# Editing a minibinder against a Helcococcus kunzii PTS IIA component

The target was the mannose/fructose/sorbose family PTS system IIA component from Helcococcus kunzii.

Target sequence: MKLVICTHGKSAKELLESAEMIAGKQDNVVSLDFTDGCDLEELKSNLKKEILGDNNSVIVMVDLKGGTPFNLAFPFVIEKENCQMITGVNVAMLIEFFLSRTSIESIDQLVDSVIECGKESIDKISNLNQDKENEIFDDGI

Starting minibinder sequence: SNWTHQEILQEASRVMQLAIKGEISKKAAEKKLKFFESALKNAKNYVDTPEMEYLFGFFLARYIRKTKEAIAQ

Here is the predicted structure of the unmutated complex.
Amino acid sequence: MKLVICTHGKSAKELLESAEMIAGKQDNVVSLDFTDGCDLEELKSNLKKEILGDNNSVIVMVDLKGGTPFNLAFPFVIEKENCQMITGVNVAMLIEFFLSRTSIESIDQLVDSVIECGKESIDKISNLNQDKENEIFDDGI
Amino acid sequence: SNWTHQEILQEASRVMQLAIKGEISKKAAEKKLKFFESALKNAKNYVDTPEMEYLFGFFLARYIRKTKEAIAQ
Repeated sequence: MKLVICTHGKSAKELLESAEMIAGKQDNVVSLDFTDGCDLEELKSNLKKEILGDNNSVIVMVDLKGGTPFNLAFPFVIEKENCQMITGVNVAMLIEFFLSRTSIESIDQLVDSVIECGKESIDKISNLNQDKENEIFDDGI
Repeated sequence: SNWTHQEILQEASRVMQLAIKGEISKKAAEKKLKFFESALKNAKNYVDTPEMEYLFGFFLARYIRKTKEAIAQ
């Protein structure tokens, strides 16, 4: 199964390199950067080539729903039968994809696993005293 | 064993997916879990840095937990 990563700035390549720290060097993956002043026709052509020009199932990961990477890839994702797109890409999602694509045959199941992992990696960390909620509040009920 | 950290994580992911699908027996899954739990306890034997130990532990523990949840169903 092939992965195409397309993000604002140069982060697609850097995210890939971060994920390869744990998953090792990966084949069948392409990173495409949407930078200020880049040739949008060239970026769209590269997205088309990498999504439609492959007979394998393709997963596309972008950073922001409704952003330029999303909008340029969307027509090709919808056209291709065995293709799905994930927004909000992070390093944990990439690691989960690389570790799991060898054992998961279903594109739906792999996408669901990647999204769940990405969500589980996001949390709020605070120095607030959690014991405030252990006080018995007559007014806190 | 000659297992790399990548091979352990890939096998743990595979076992988790089989357990979620109901395609592995509880007994077979529990045997695999004993190996993964041992690898987690001895994570320093598989990786060279504290950062790699943390990342290995994070993903391996996640696969162990999800496998246990799946076979408990």

All structures and outcomes here came from computational prediction, and none was measured.

## Ser13 to Gly

Changing Ser13 to Gly in the binder's first helix was predicted to reduce affinity relative to the starting design, which remained the incumbent. The serine had hydrogen-bonded to target Ser100. Glycine lacks a hydroxyl and tends to destabilize helices, either of which could have mattered, but the candidate could not be placed reliably on the target.

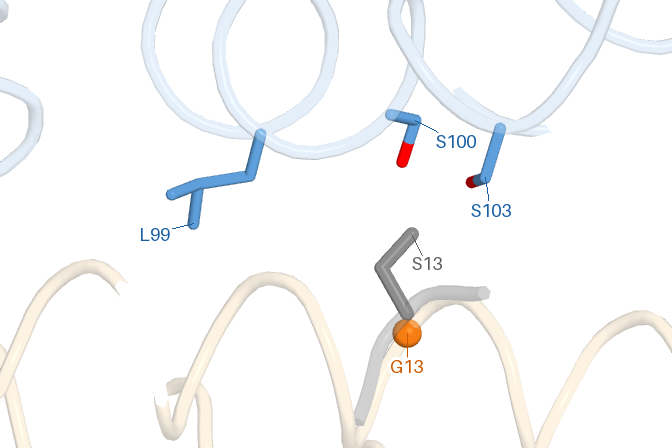
Binder Ser13 to Gly near target Leu99, Ser100 and Ser103, with the old side chain gray, the new residue orange and the target blue. These views use one predicted model apiece and draw its polar contacts as dashes; only those that persist from model to model count as bonds in the text.

## Arg14 to Ile

The Arg14 to Ile candidate showed essentially unchanged binding in the model and was not kept. Arginine had rested against target Ser103, which isoleucine only grazed, suggesting that this first-helix contact contributed little.

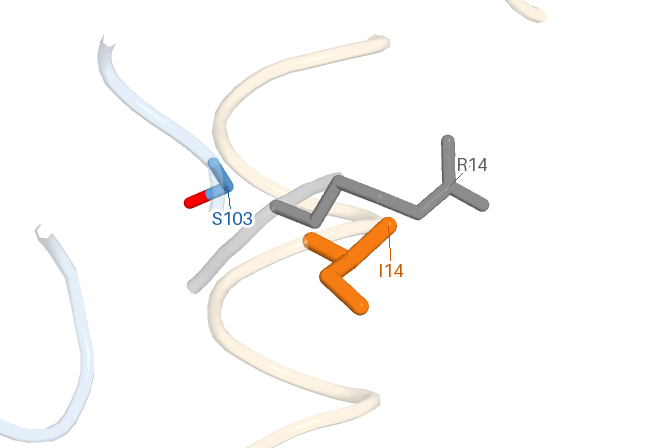
Binder Arg14 to Ile beside target Ser103.

## Met52 to Gln and Phe59 to Met

With Met52 to Gln and Phe59 to Met in its third helix, the binder was expected to gain affinity and became the incumbent. Gln52 stayed against target Ile22 and added a hydrogen bond to the backbone of target Met21. The flexible Met59 kept phenylalanine's contacts with target Ile95, Leu99 and Cys117 while exchanging Ala92 for Glu96. Neither edit could be credited alone.

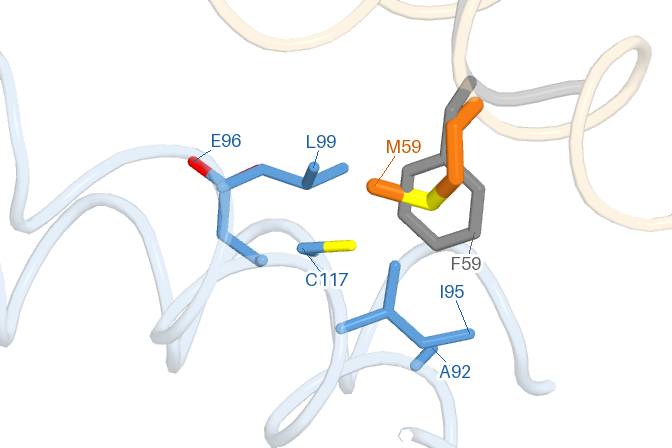
Binder Phe59 to Met among target Ala92, Ile95, Glu96, Leu99 and Cys117.

## Leu55 to Val and Arg65 to Ser

Predicted affinity went down with Leu55 to Val and Arg65 to Ser, and both were dropped. Valine still reached target Ile22, but serine gave up arginine's salt bridge to target Glu120. Binder His5, Glu51 and Met59 also each lost a contact, so looser packing may have added to the cost of the missing charge.

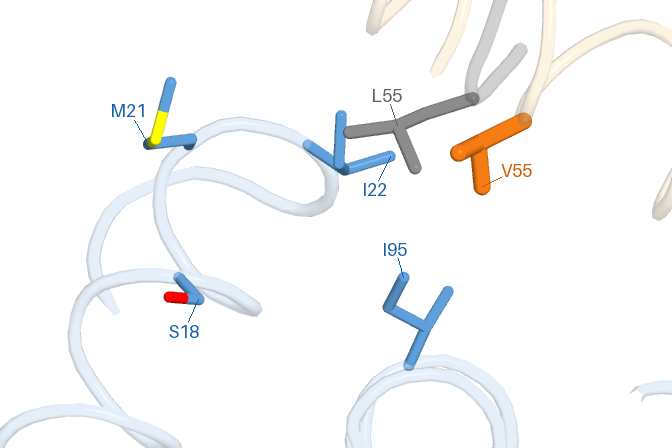
Binder Leu55 to Val near target Ser18, Met21, Ile22 and Ile95.

## Asp48 to Lys and Gln52 to Met

Asp48 to Lys with Gln52 to Met was predicted to roughly preserve affinity, so the incumbent stood. Binder position 48, in a loop, had no stable target contact with either charge. The restored methionine lost the hydrogen bond to the backbone of target Met21. This hinted that Met59 had mattered more in the earlier gain, although the loop edit clouded the comparison.

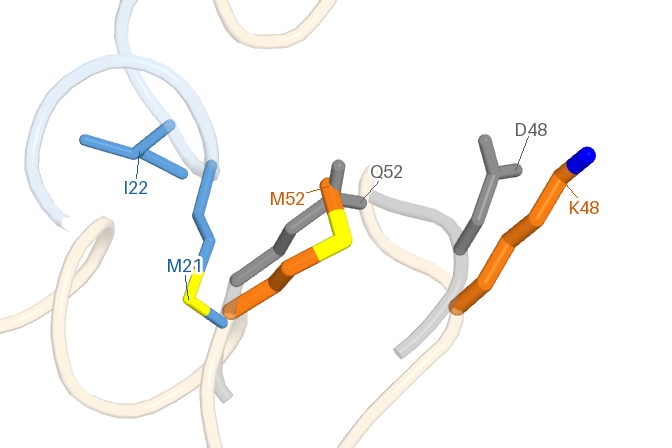
Binder Gln52 to Met and Asp48 to Lys, with target Met21 and Ile22.

## Met16 to Arg

The Met16 to Arg candidate showed greatly improved binding in the model and became the incumbent. From the first helix, methionine had only brushed target Glu96 and Ser113. Arginine formed a salt bridge with target Glu96 and a hydrogen bond with target Ser100. This edit alone produced the gain, probably because a long, positively charged side chain could engage polar groups that methionine had left unused.

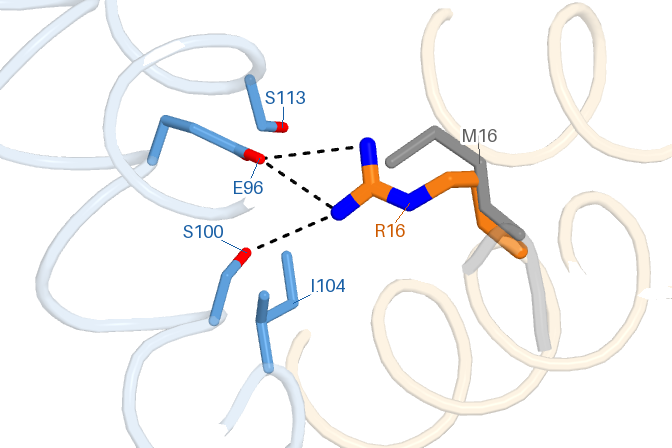
Binder Met16 to Arg near target Glu96, Ser100, Ile104 and Ser113.

## Gln52 to Phe and Arg62 to Leu

The candidate with Gln52 to Phe and Arg62 to Leu was expected to lose much affinity and was discarded. Gln52 had bonded to the backbone of target Met21, while Arg62, in the third helix, had formed salt bridges with target Glu96, Glu116 and Glu120. Leucine cannot pair with these acids, a plausible cause, but the modelled complex was too uncertain to reveal new contacts.

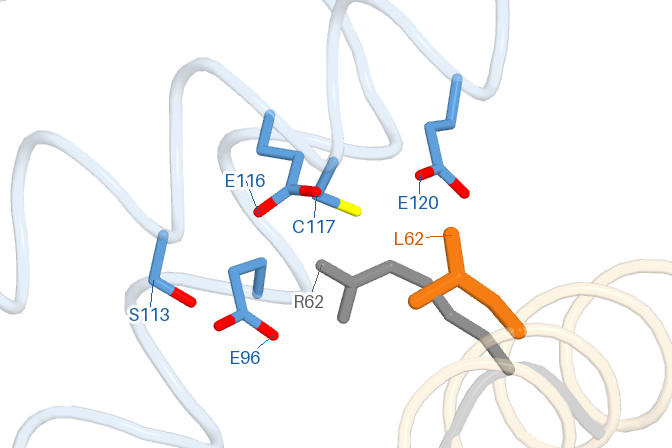
Binder Arg62 to Leu with target Glu96, Glu116, Cys117 and Glu120.

## Gln17 to His and Tyr63 to Lys

Predicted affinity fell sharply with Gln17 to His and Tyr63 to Lys, and neither was kept. Histidine preserved glutamine's contact with target Ile104. Lysine replaced tyrosine's hydrogen bond to target Glu96 with a salt bridge but lost the ring's packing against target Leu99. Binder Leu9, Gln10 and Ser13 also lost contacts, for which the new charge pairing apparently could not compensate.

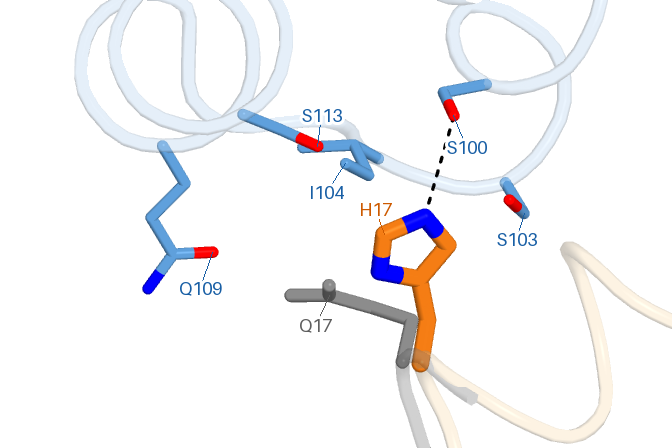
Binder Gln17 to His near target Ser103, Ile104 and Gln109.

## Arg16 to Met and Met59 to Ile

Arg16 to Met with Met59 to Ile was predicted to reduce affinity greatly and was rejected. Reverting position 16 removed its bonds to target Glu96 and Ser100, probably accounting for much of the loss. Branched Ile59 may have contributed too: it kept target Ile95 and reached Ile22, but no longer touched Glu96, Leu99 or Cys117.

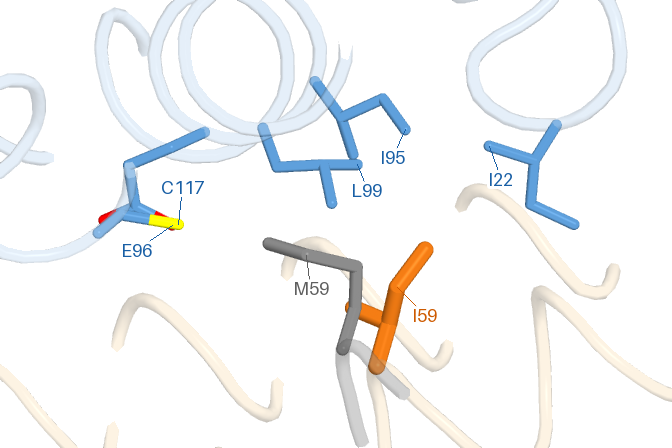
Binder Met59 to Ile among target Ile22, Ile95, Glu96, Leu99 and Cys117.

## Phe58 to Met and Arg62 to Gln

The candidate with Phe58 to Met and Arg62 to Gln showed much weaker modelled binding and was set aside. Met58 lost the ring's contact with target Ser121. Gln62 hydrogen-bonded to the backbone of target Cys117, but the salt bridges vanished and the binder shifted on the target. A neutral polar group seemed a poor substitute for charge here.

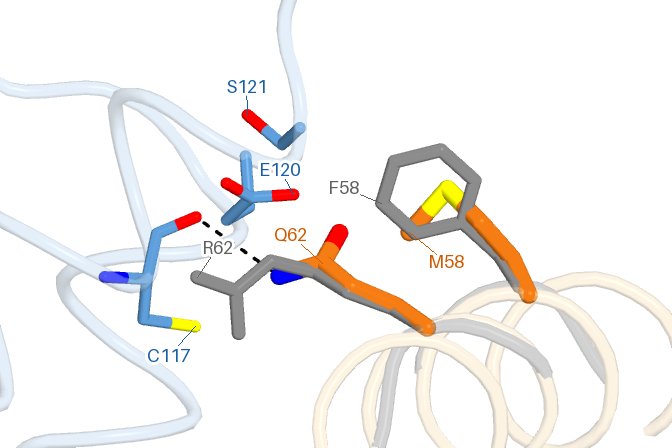
Binder Arg62 to Gln and Phe58 to Met near target Cys117, Glu120 and Ser121, with the old binder overlaid on the new pose.

## Arg62 to Ile and Lys66 to Arg

With Arg62 to Ile and Lys66 to Arg, the binder was expected to lose a great deal of affinity, so the incumbent stayed. Ile62 lay against target Glu120 and Ser121 without offering a countercharge. Arg66 retained lysine's salt bridge to target Glu116 but not to Glu120, and the binder again shifted. An arginine one turn along the helix apparently could not replace Arg62.

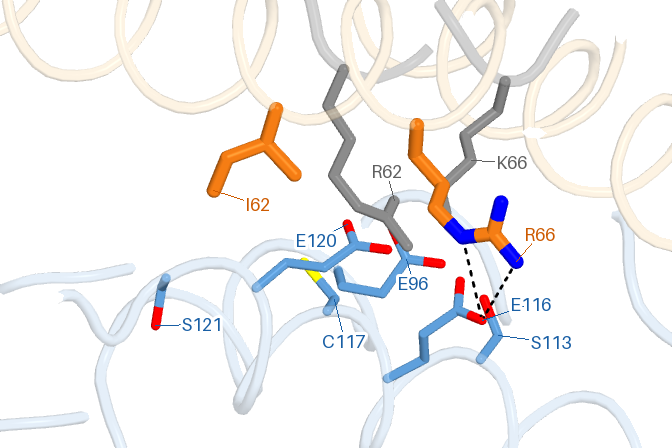
Binder Arg62 to Ile and Lys66 to Arg near target Glu96, Glu116, Glu120 and Ser121.

## Ser13 to Asp and Arg62 to Leu

Predicted affinity dropped steeply with Ser13 to Asp and Arg62 to Leu, and both were discarded. No dependable binding arrangement emerged. The edits replaced a hydrogen-bond partner of target Ser100 with an acid and removed a positive charge, both plausibly unfavorable near the target's glutamates.

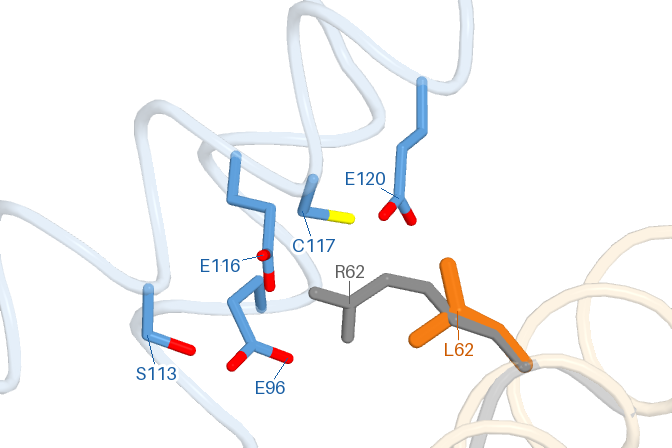
Binder Arg62 to Leu, overlaid on the earlier design's pose, near target Glu96, Glu116 and Glu120.

## Gln17 to Trp and Gly57 to Lys

Gln17 to Trp with Gly57 to Lys was predicted to enhance affinity, and this candidate became the incumbent. Glutamine had touched target Ile104, whereas the broad tryptophan ring lay against both Ile104 and Gln109. Lys57, like glycine, made no lasting target contact but may have stabilized the third helix. The two contributions were not separated.

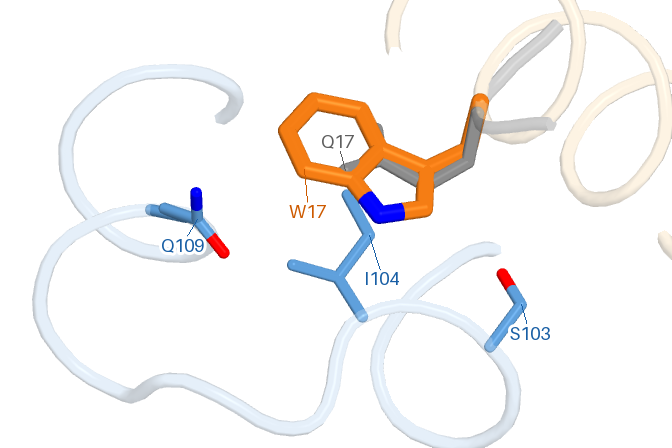
Binder Gln17 to Trp beside target Ser103, Ile104 and Gln109.

## Gln6 to Tyr

The Gln6 to Tyr candidate showed reduced binding in the model and was dropped. Early in the first helix, tyrosine kept the contact with target Ala23 and reached target Leu99, which binder Gln10 stopped touching. The ring may have displaced its neighbor, though this exchange did not clearly explain the loss.

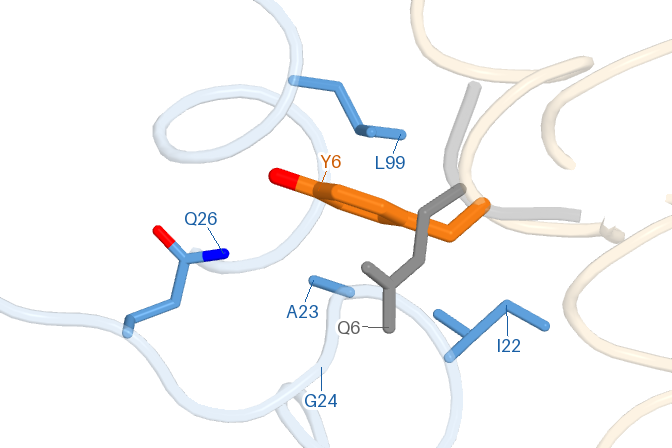
Binder Gln6 to Tyr near target Ile22, Ala23, Gly24 and Leu99.

## Leu9 to Phe and Leu55 to Lys

The candidate with Leu9 to Phe and Leu55 to Lys was expected to lose much affinity and was rejected. Phe9 retained leucine's contacts with target Ile22 and Leu99. Lys55 still touched target Ile22 and added hydrogen bonds to target Ser18, but binder Gln10 and Glu51 lost contacts. Crowding by the ring, or a charge beside a nonpolar surface, may have outweighed the new bonds.

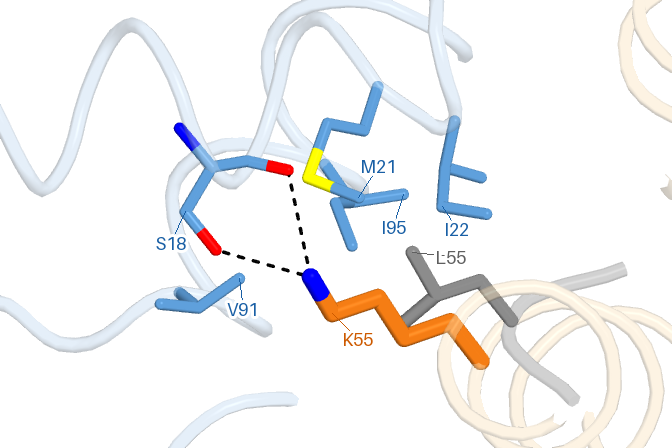
Binder Leu55 to Lys near target Ser18, Met21, Ile22 and Ile95.

## Gln10 to Ile and Ser13 to Ile

Predicted affinity went far down with Gln10 to Ile and Ser13 to Ile, and neither was retained. Ile10 lost glutamine's contact with target Leu99. Ile13 lay against target Leu99 and Ser100, but the hydrogen bonds to Ser100 from both binder Ser13 and Arg16 disappeared. Together with the glycine and aspartate results, this suggested that position 13 suited a small, neutral hydrogen-bonding side chain.

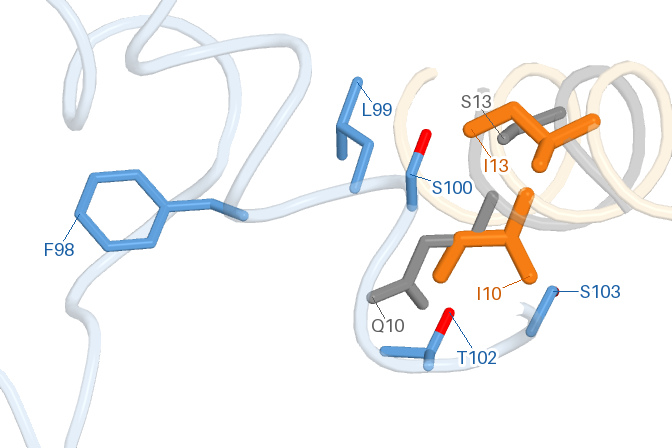
Binder Ser13 to Ile and Gln10 to Ile near target Leu99, Ser100, Thr102 and Ser103.

## Leu9 to Tyr and Glu37 to Asp

Leu9 to Tyr with Glu37 to Asp was predicted to reduce affinity, leaving the incumbent in place. Position 37, in the binder's second helix, had no stable target contact before or after. Tyr9 still touched target Ile22 and Leu99, but binder His5, Glu51 and Gln52 lost contacts with target Met21 or Ile22, despite gains elsewhere. Like phenylalanine, tyrosine may have been too bulky here.

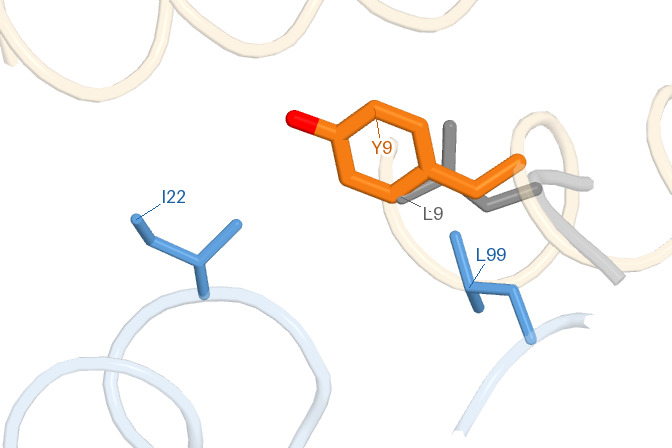
Binder Leu9 to Tyr beside target Ile22 and Leu99.

## The final design

The best design was the candidate that added Gln17 to Trp and Gly57 to Lys to the earlier Met52 to Gln, Phe59 to Met and Met16 to Arg. It was predicted to bind far better than the starting design, with a confidently modelled interface.

Final sequence: SNWTHQEILQEASRVRWLAIKGEISKKAAEKKLKFFESALKNAKNYVDTPEQEYLFKFMLARYIRKTKEAIAQ

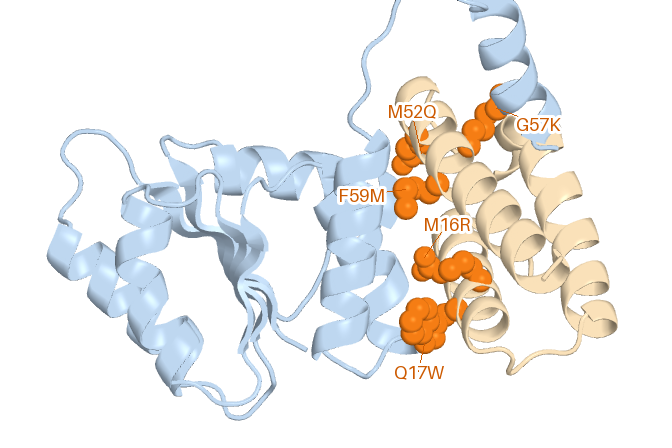
The whole final complex, with the target pale blue, the binder pale orange and side chains that differ from the start as orange spheres.

## What the target wants from a binder

The predictions favored positive charge facing target Glu96, Glu116 and Glu120. Binder Arg16 gave the clearest gain, and every candidate lacking Arg62 fared far worse, although each carried a second edit. Binder Arg65 and Lys66 supplied further salt bridges.

Against target Ile22, Ile95 and Leu99, they favored fitted nonpolar packing from binder Leu9, Leu55, Met59 and the ring of Tyr63. They also favored a small hydroxyl at binder position 13 for target Ser100, and a broad ring at position 17 for target Ile104 and Gln109. Most of these preferences rested on paired edits, and binder positions 14, 48 and 52 appeared more tolerant.

The predictions argued against neutral side chains at binder positions 16 and 62, aromatic rings at 6 and 9, lysine at 55 or 63, and replacing Ser13. New contacts did not reliably help when established ones nearby were lost.